Engineer: The target is a bacterial DUF370 domain-containing protein.

Target sequence: MFIHIGDDHVIESEDVISIIDCELLSSSSIVEEMIFNQRKNQRVFETPDADAKAIVITKDYIYFSSLSVLTLKKRANMTSTLNKLEDFSEGTVE

Starting nanobody, numbered sequentially along the chain: EVQLVESGGGLVQPGGSLTLSCAASGSTLSNYEVAWYRQAPGKKRELVAGIGRSGNPQYADSVKGRFTISRDNAKNSVYLQMNSLRAEDTAVYYCAVHDPGFRPTRHWGQGTLVTVSS

Predicted structure:
Amino acid sequence: MFIHIGDDHVIESEDVISIIDCELLSSSSIVEEMIFNQRKNQRVFETPDADAKAIVITKDYIYFSSLSVLTLKKRANMTSTLNKLEDFSEGTVE
Amino acid sequence: EVQLVESGGGLVQPGGSLTLSCAASGSTLSNYEVAWYRQAPGKKRELVAGIGRSGNPQYADSVKGRFTISRDNAKNSVYLQMNSLRAEDTAVYYCAVHDPGFRPTRHWGQGTLVTVSS
Repeated sequence: MFIHIGDDHVIESEDVISIIDCELLSSSSIVEEMIFNQRKNQRVFETPDADAKAIVITKDYIYFSSLSVLTLKKRANMTSTLNKLEDFSEGTVE
Repeated sequence: EVQLVESGGGLVQPGGSLTLSCAASGSTLSNYEVAWYRQAPGKKRELVAGIGRSGNPQYADSVKGRFTISRDNAKNSVYLQMNSLRAEDTAVYYCAVHDPGFRPTRHWGQGTLVTVSS
């Protein structure tokens, strides 16, 4: 099952470990070091034309995305909940 | 708007040394994490060294022990001391600023050429 995360990147939903807001990155030197280490090994996908809002962390790669954490989480859930709408169209909580 | 100017590149023999400088204008470097990248002909641009806002340096494995990154916030500049240079260090070197957390950069310098050749 695949999720579009922007910039023509598509990832398998089961590979996602975490989706984190970029505003949370600035307070942790451990996270900064992890991102540097992944970038030096060419395991980071960048957002060259837009500000990054979120990081999608997988086992092997980090993906920066200009999409919000909310949007990315909706896409991950939309992939798993697509069949939910077939069962109960429109009847789900608002 | 931040502008970055690299300098200090040149021709040097193997085993030699160079110091690269990255001077910023239009914004204060102390608010950014700064990195040096390089691109050799026919290769992808690669991360060489980075320095955090607190001055914590980090290096690619290929340059550890030979290169030293430093920052001087009073001069709004970042430096790369390159020692024990090798032919494979030949590249155009770029400095770049990153938002906190080493987020993707959109601000690059023009580059300075380093050639290591006998």

Analyst: All structures and binding effects discussed here are computed predictions rather than measurements.

Engineer: The first round is Gly50Leu+Gln58Leu, in the binder's CDR2. Gly50 grazes target Phe36, and Gln58 rests against target Glu33 and Phe36. Is binding gained or reduced?

Analyst: Greatly reduced, by prediction, so the start remains the running best. No reliable bound arrangement emerges. A leucine may not fit where glycine had no side chain, but this round cannot separate the two substitutions.

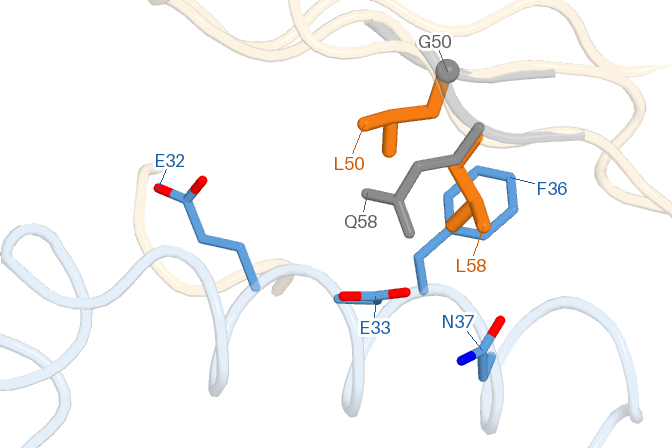
Gly50Leu+Gln58Leu overlaid on the earlier pose, with old side chains gray, new ones orange, and target Glu32, Glu33, Phe36 and Asn37 blue. These views use one predicted model apiece and draw its polar contacts as dashes; the discussion ignores those that don't recur across predictions.

Engineer: In CDR3, Arg103 lies against target Cys22 and Leu25 and forms a salt bridge with Glu23, while binder Arg106 pairs with target Asp51. Is the binder improved by Arg103Tyr+Arg106Gly?

Analyst: It appears not; predicted binding worsens sharply, and the variant cannot be placed with confidence. Removing two positive charges that face acidic partners is a plausible cause.

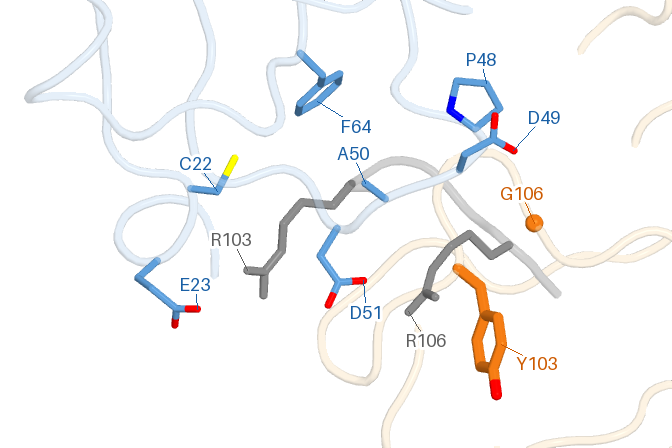
Arg103Tyr+Arg106Gly overlaid on the earlier pose, near target Cys22, Glu23 and Asp51.

Engineer: Arg53 in CDR2 hydrogen-bonds to the backbone of target Ser26. After Arg53Gln, does binding go down?

Analyst: No, it is predicted to go up, and this becomes the running best. Gln53 sits against target Ser27 and makes a backbone hydrogen bond with Glu32. Binder Ser54 now touches target Ser29 and hydrogen-bonds with Glu32, although binder Pro100 loses target Ser26 and binder Arg106 loses its salt bridge. The shorter, neutral side chain may let CDR2 settle more closely.

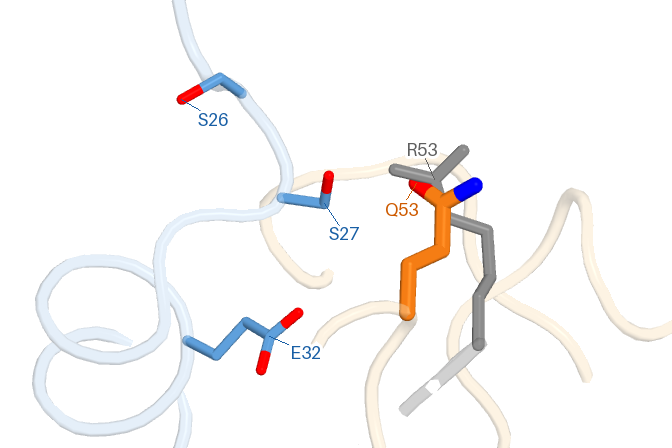
Arg53Gln with target Ser26, Ser27 and Glu32.

Engineer: With Gln53 carried forward, binder Arg103 keeps its contacts with target Cys22, Glu23 and Leu25, and hydrogen-bonds to the Cys22 backbone. Would Arg103Val be preferred over the running best?

Analyst: No, the running best is predicted to bind far better. The variant has no dependable pose, probably because valine lacks both the reach and the charge to pair with target Glu23.

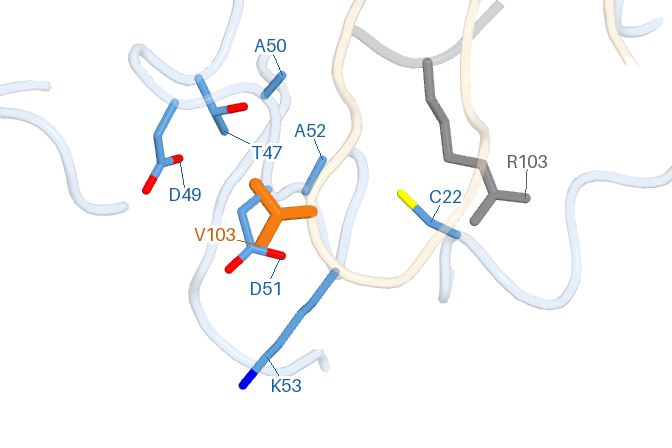
Arg103Val overlaid on the earlier pose, near target Cys22, Asp49 and Asp51.

Engineer: Phe102 in CDR3 presses on target Glu32 and Ile35 and has a backbone hydrogen bond with Arg39. Does Phe102Ser weaken binding?

Analyst: Yes, severely in the prediction, which yields no convincing complex. Serine could still make a backbone bond, so the likelier loss is the ring's broad nonpolar contact with the target helix.

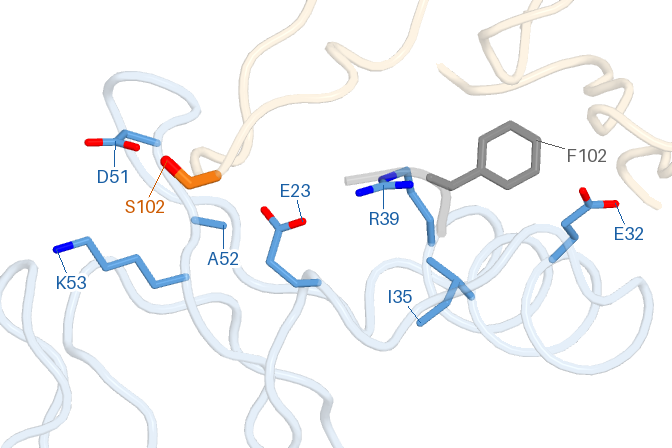
Phe102Ser overlaid on the earlier pose, near target Glu32, Ile35 and Arg39.

Engineer: Further along CDR3, Thr105 brushes target Ala50, and binder Arg106 leans on that same residue. Does Thr105Met+Arg106Asn bring stronger binding than the running best?

Analyst: No, modelled binding weakens greatly, and the placement is uncertain. Asparagine may be too short to keep the contact, or methionine too long for its space; either could be responsible.

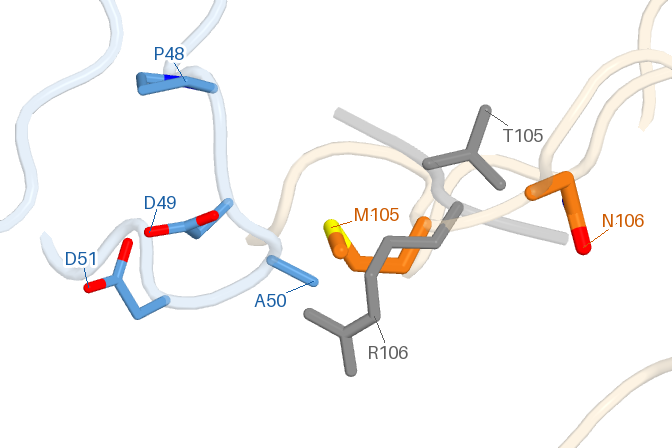
Thr105Met+Arg106Asn with target Pro48, Asp49, Ala50 and Asp51.

Engineer: Tyr59 in CDR2 makes a backbone hydrogen bond with target Lys40, and Pro100 in CDR3 just reaches target Leu25. Is binding gained or reduced with Tyr59Phe+Pro100Val?

Analyst: Reduced, by a wide predicted margin, with no trustworthy pose. The old contacts do little to explain it. Proline may hold CDR3 in shape, but the missing tyrosine hydroxyl could also matter.

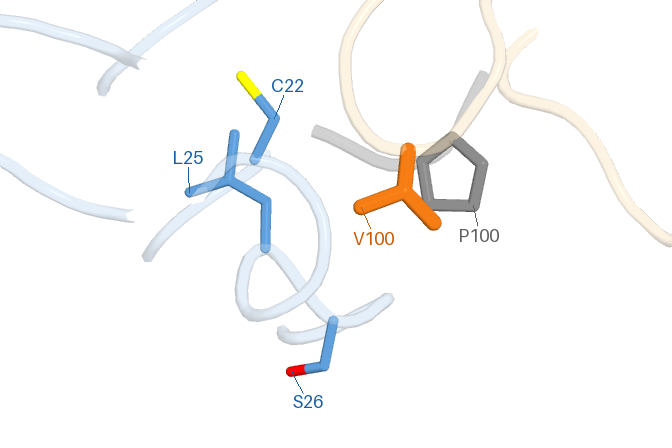
Pro100Val overlaid on the earlier pose, near target Cys22, Leu25 and Ser26.

Engineer: Pro104 in CDR3 nestles against target Glu46, Ala52 and Phe64. Is the binder improved by Pro104Gly?

Analyst: It appears not; computed binding is much worse, and no clear docking remains. Glycine removes the ring and frees the backbone, so the loop probably loses both a snug contact and its stiffness.

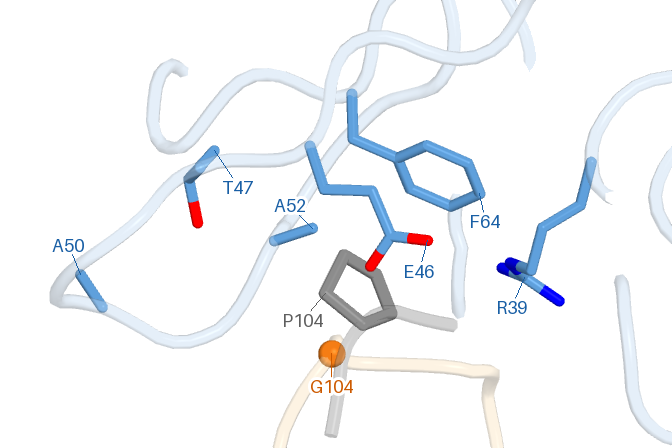
Pro104Gly with target Glu46, Ala52 and Phe64.

Engineer: The binder's Glu33, in CDR1, touches the like-charged target Glu32. Binder Ser54 hydrogen-bonds with that glutamate and contacts target Ser29. After Glu33Lys+Ser54Tyr, does binding go down?

Analyst: Yes, it drops steeply in the prediction, leaving no reliable complex. Lysine looks attractive beside an acidic residue, but a bulky tyrosine may disrupt the serine's close hydrogen bonding. The charge reversal cannot be judged separately.

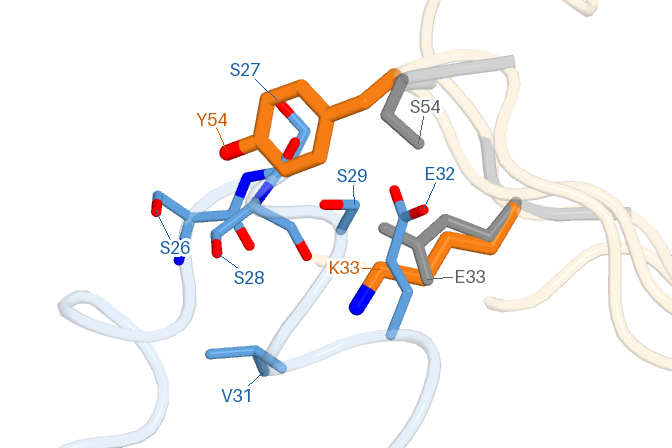
Glu33Lys+Ser54Tyr overlaid on the earlier pose, near target Ser29, Val31 and Glu32.

Engineer: Gly52 in CDR2 only skims target Glu32, where binder Ser54 makes its hydrogen bonds. Would Gly52Ser+Ser54Asn be preferred over the running best?

Analyst: No, the running best is expected to bind better. Ser52 still only skims the glutamate, and Asn54 holds no steady contact. Binder Gln53 loses target Ser27 and Glu32, and binder Glu33 no longer rests on the latter, though binder Arg106 regains its bridge to target Asp51. The pair seems to loosen CDR2's fit.

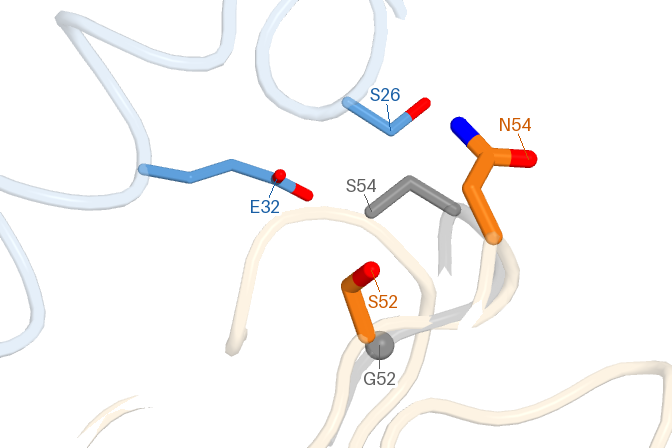
Gly52Ser+Ser54Asn near target Ser26 and Glu32, with the old binder overlaid on the new pose.

Engineer: Gly101 in CDR3 lightly touches target Leu25, Ser26, Val31 and Ile35. Does Gly101Ala weaken binding?

Analyst: Yes, the predicted loss is large, and the binder finds no definite position. There may be no room for even a methyl group, or the loop may need backbone angles that favor glycine.

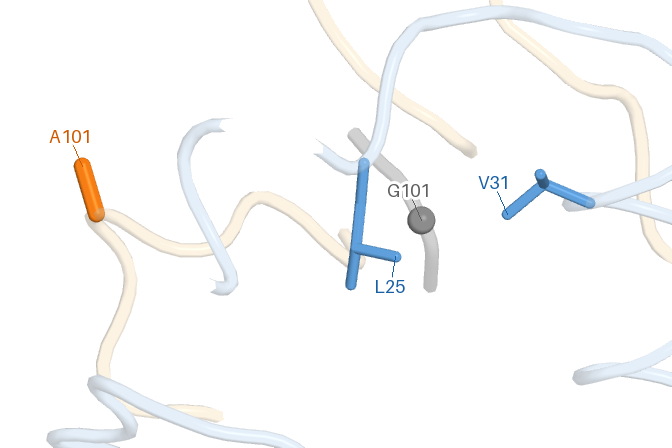
Gly101Ala overlaid on the earlier pose, near target Leu25 and Val31.

Engineer: Binder Gln58 still rests against target Glu33 and Phe36. Does Gln58Leu alone bring stronger binding than the running best?

Analyst: Yes, stronger binding is predicted, and Leu58 joins Gln53 in the running best. It keeps both contacts and adds target Glu32, while binder Phe102 gains contact with target Phe36. Leucine probably suits that aromatic ring and the glutamates' carbon stems better than a polar amide does. This also points to Gly50Leu as the likely problem in the first round, although residue 53 differs between the two.

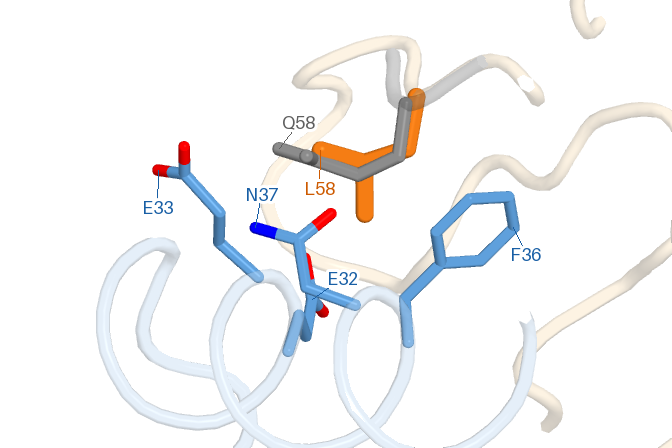
Gln58Leu with target Glu32, Glu33, Phe36 and Asn37.

Engineer: Binder Phe102 now covers target Glu32, Ile35 and Phe36 and keeps its backbone bond with Arg39. Binder Gly52 still skims target Glu32. Is binding gained or reduced with Gly52Thr+Phe102Trp?

Analyst: Gained, by prediction, and both substitutions are carried forward. Trp102 keeps the same partners, and Thr52 remains a marginal contact. Binder His98 now meets target Arg39. In exchange, binder Glu33 loses its packing and Gln53 its backbone bond with target Glu32, and binder Ser54 leaves target Ser29. The larger ring may cover the helix more fully, but neither substitution can be credited alone.

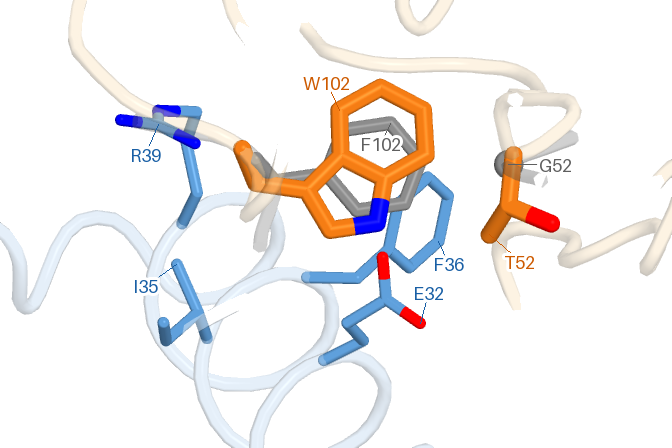
Gly52Thr+Phe102Trp with target Glu32, Ile35, Phe36 and Arg39.

Engineer: Binder Thr105 has only a glancing contact with target Ala50. Is the binder improved by Thr105Val?

Analyst: It appears not; predicted binding is about the same, so the running best keeps threonine. Valine makes the same faint contact. The two are similar in shape, which suggests that the hydroxyl contributes little.

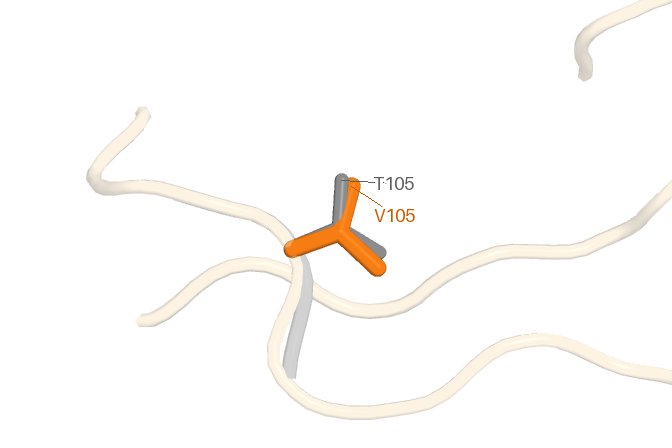
Thr105Val, with no target residue close enough to be drawn.

Engineer: Asn56 in CDR2 has no steady partner, whereas binder Trp102 engages target Glu32, Ile35, Phe36 and Arg39. After Asn56Ile+Trp102Ala, does binding go down?

Analyst: Yes, computed binding falls a long way. The binder adopts a different pose, in which Ile56 touches target Ile20 and binder Ala102 has no stable contact. Losing the aromatic anchor is the likely cause, as with Phe102Ser, though isoleucine may contribute to the shift.

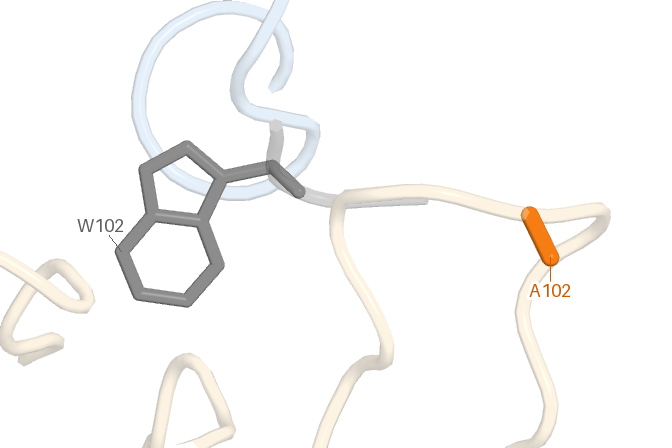
Trp102Ala, with the old binder overlaid on the new pose and no target residue near enough to be drawn.

Engineer: Binder Arg103 touches target Cys22 and pairs with Glu23, and binder Pro104 sits against target Glu46, Ala52 and Phe64. Would Arg103Asp+Pro104Ala be preferred over the running best?

Analyst: No, the running best has much stronger predicted binding, and the variant's placement is unresolved. Aspartate would bring a negative charge toward an acidic patch, while alanine would give up proline's rigidity. Both could hurt.

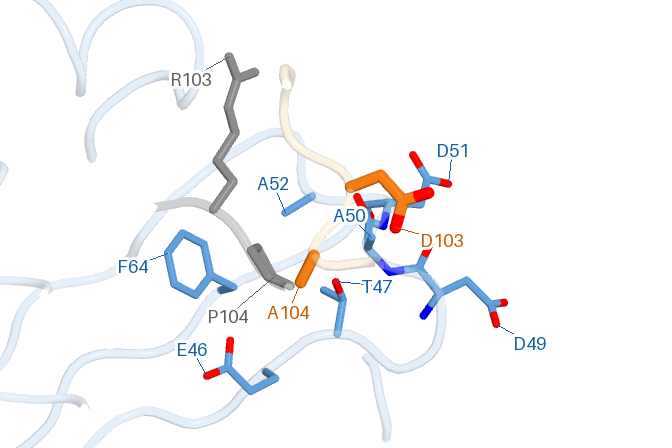
Arg103Asp+Pro104Ala overlaid on the earlier pose, near target Glu46, Asp51, Ala52 and Phe64.

Engineer: Does Arg103Ser, which changes only the binder residue facing target Cys22 and Glu23, weaken binding?

Analyst: Yes, by a large predicted amount. Ser103 makes a backbone hydrogen bond with target Arg39, but the salt bridge is gone. Binder Pro104 also loses target Glu46, and binder Arg106 loses target Ala50, suggesting that Arg103 helps seat the neighboring stretch of CDR3.

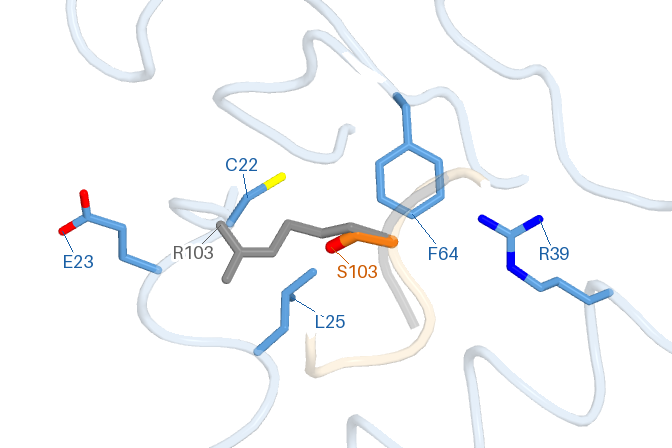
Arg103Ser with target Cys22, Glu23 and Arg39.

Engineer: Trp102Gln+Arg103Val replaces the binder's ring on target Glu32, Ile35 and Phe36, along with its partner for target Cys22 and Glu23. Does it bring stronger binding than the running best?

Analyst: No, modelled binding is far weaker, with no credible pose. Arg103Val is already damaging alone in an earlier prediction, and trading the ring for a polar amide probably adds to the loss.

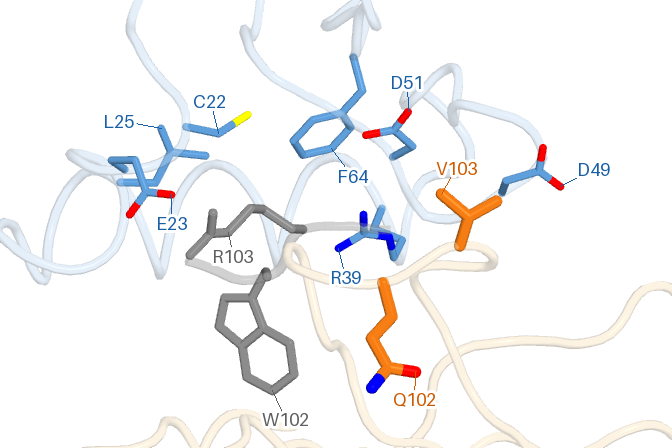
Trp102Gln+Arg103Val overlaid on the earlier pose, near target Cys22, Glu23 and Arg39.

Engineer: Binder Trp102 lies across target Glu32, Ile35 and Phe36, with its backbone bond to Arg39. Is binding gained or reduced with Trp102Lys?

Analyst: Heavily reduced, by prediction, and no bound arrangement is convincing. Lysine could in principle pair with target Glu32, but its thin, charged chain is probably a poor replacement for a flat ring, especially near the target's positive Arg39.

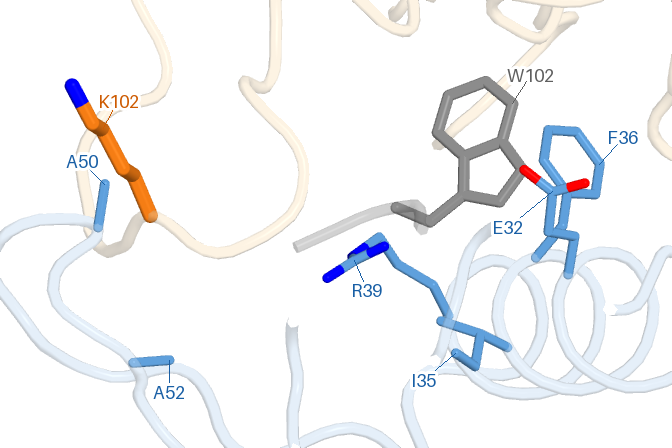
Trp102Lys overlaid on the earlier pose, near target Glu32, Ile35, Phe36 and Arg39.

Engineer: Which design is best overall?

Analyst: The one carrying Gly52Thr+Arg53Gln+Gln58Leu+Phe102Trp. It is predicted to bind far better than the start, and its interface is modelled with confidence.

Its sequence: EVQLVESGGGLVQPGGSLTLSCAASGSTLSNYEVAWYRQAPGKKRELVAGITQSGNPLYADSVKGRFTISRDNAKNSVYLQMNSLRAEDTAVYYCAVHDPGWRPTRHWGQGTLVTVSS

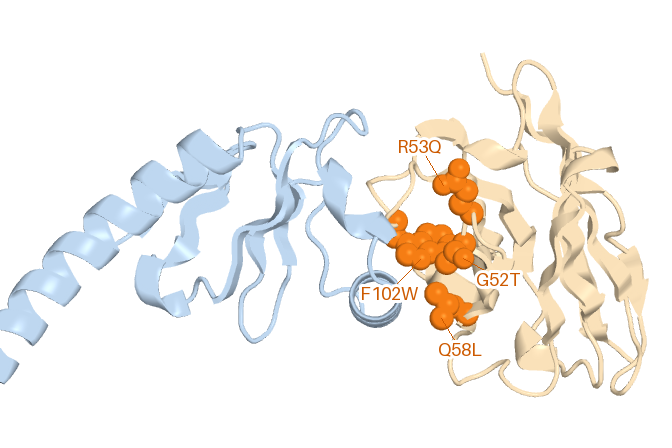
The whole final complex, with the target pale blue, the binder pale orange and the side chains that differ from the start as orange spheres.

Engineer: What does this target want from a binder?

Analyst: Above all, the predictions favor a CDR3 that keeps four consecutive features. Position 101 prefers glycine, even over alanine. Position 102 needs a large aromatic side chain to lie on the target helix at Glu32, Ile35 and Phe36. Position 103 favors arginine, long and positive, to reach target Cys22 and Glu23. Position 104 favors proline against target Glu46, Ala52 and Phe64.

In CDR2, they favor nonpolar leucine at 58, beside target Glu33 and Phe36, and glutamine over arginine at 53. Threonine at 52 is supported only alongside Trp102. The framework also meets the helix, with Leu47 on target Phe36, Arg39 and Lys40 and binder Asp61 paired with that lysine, though no round tests either position.

The predictions argue against small or charged replacements at binder position 102, short side chains at 103 and glycine at 104. Added bulk at 50 or 54 and the loss of Pro100 or Arg106 also look risky, but that evidence comes only from paired substitutions.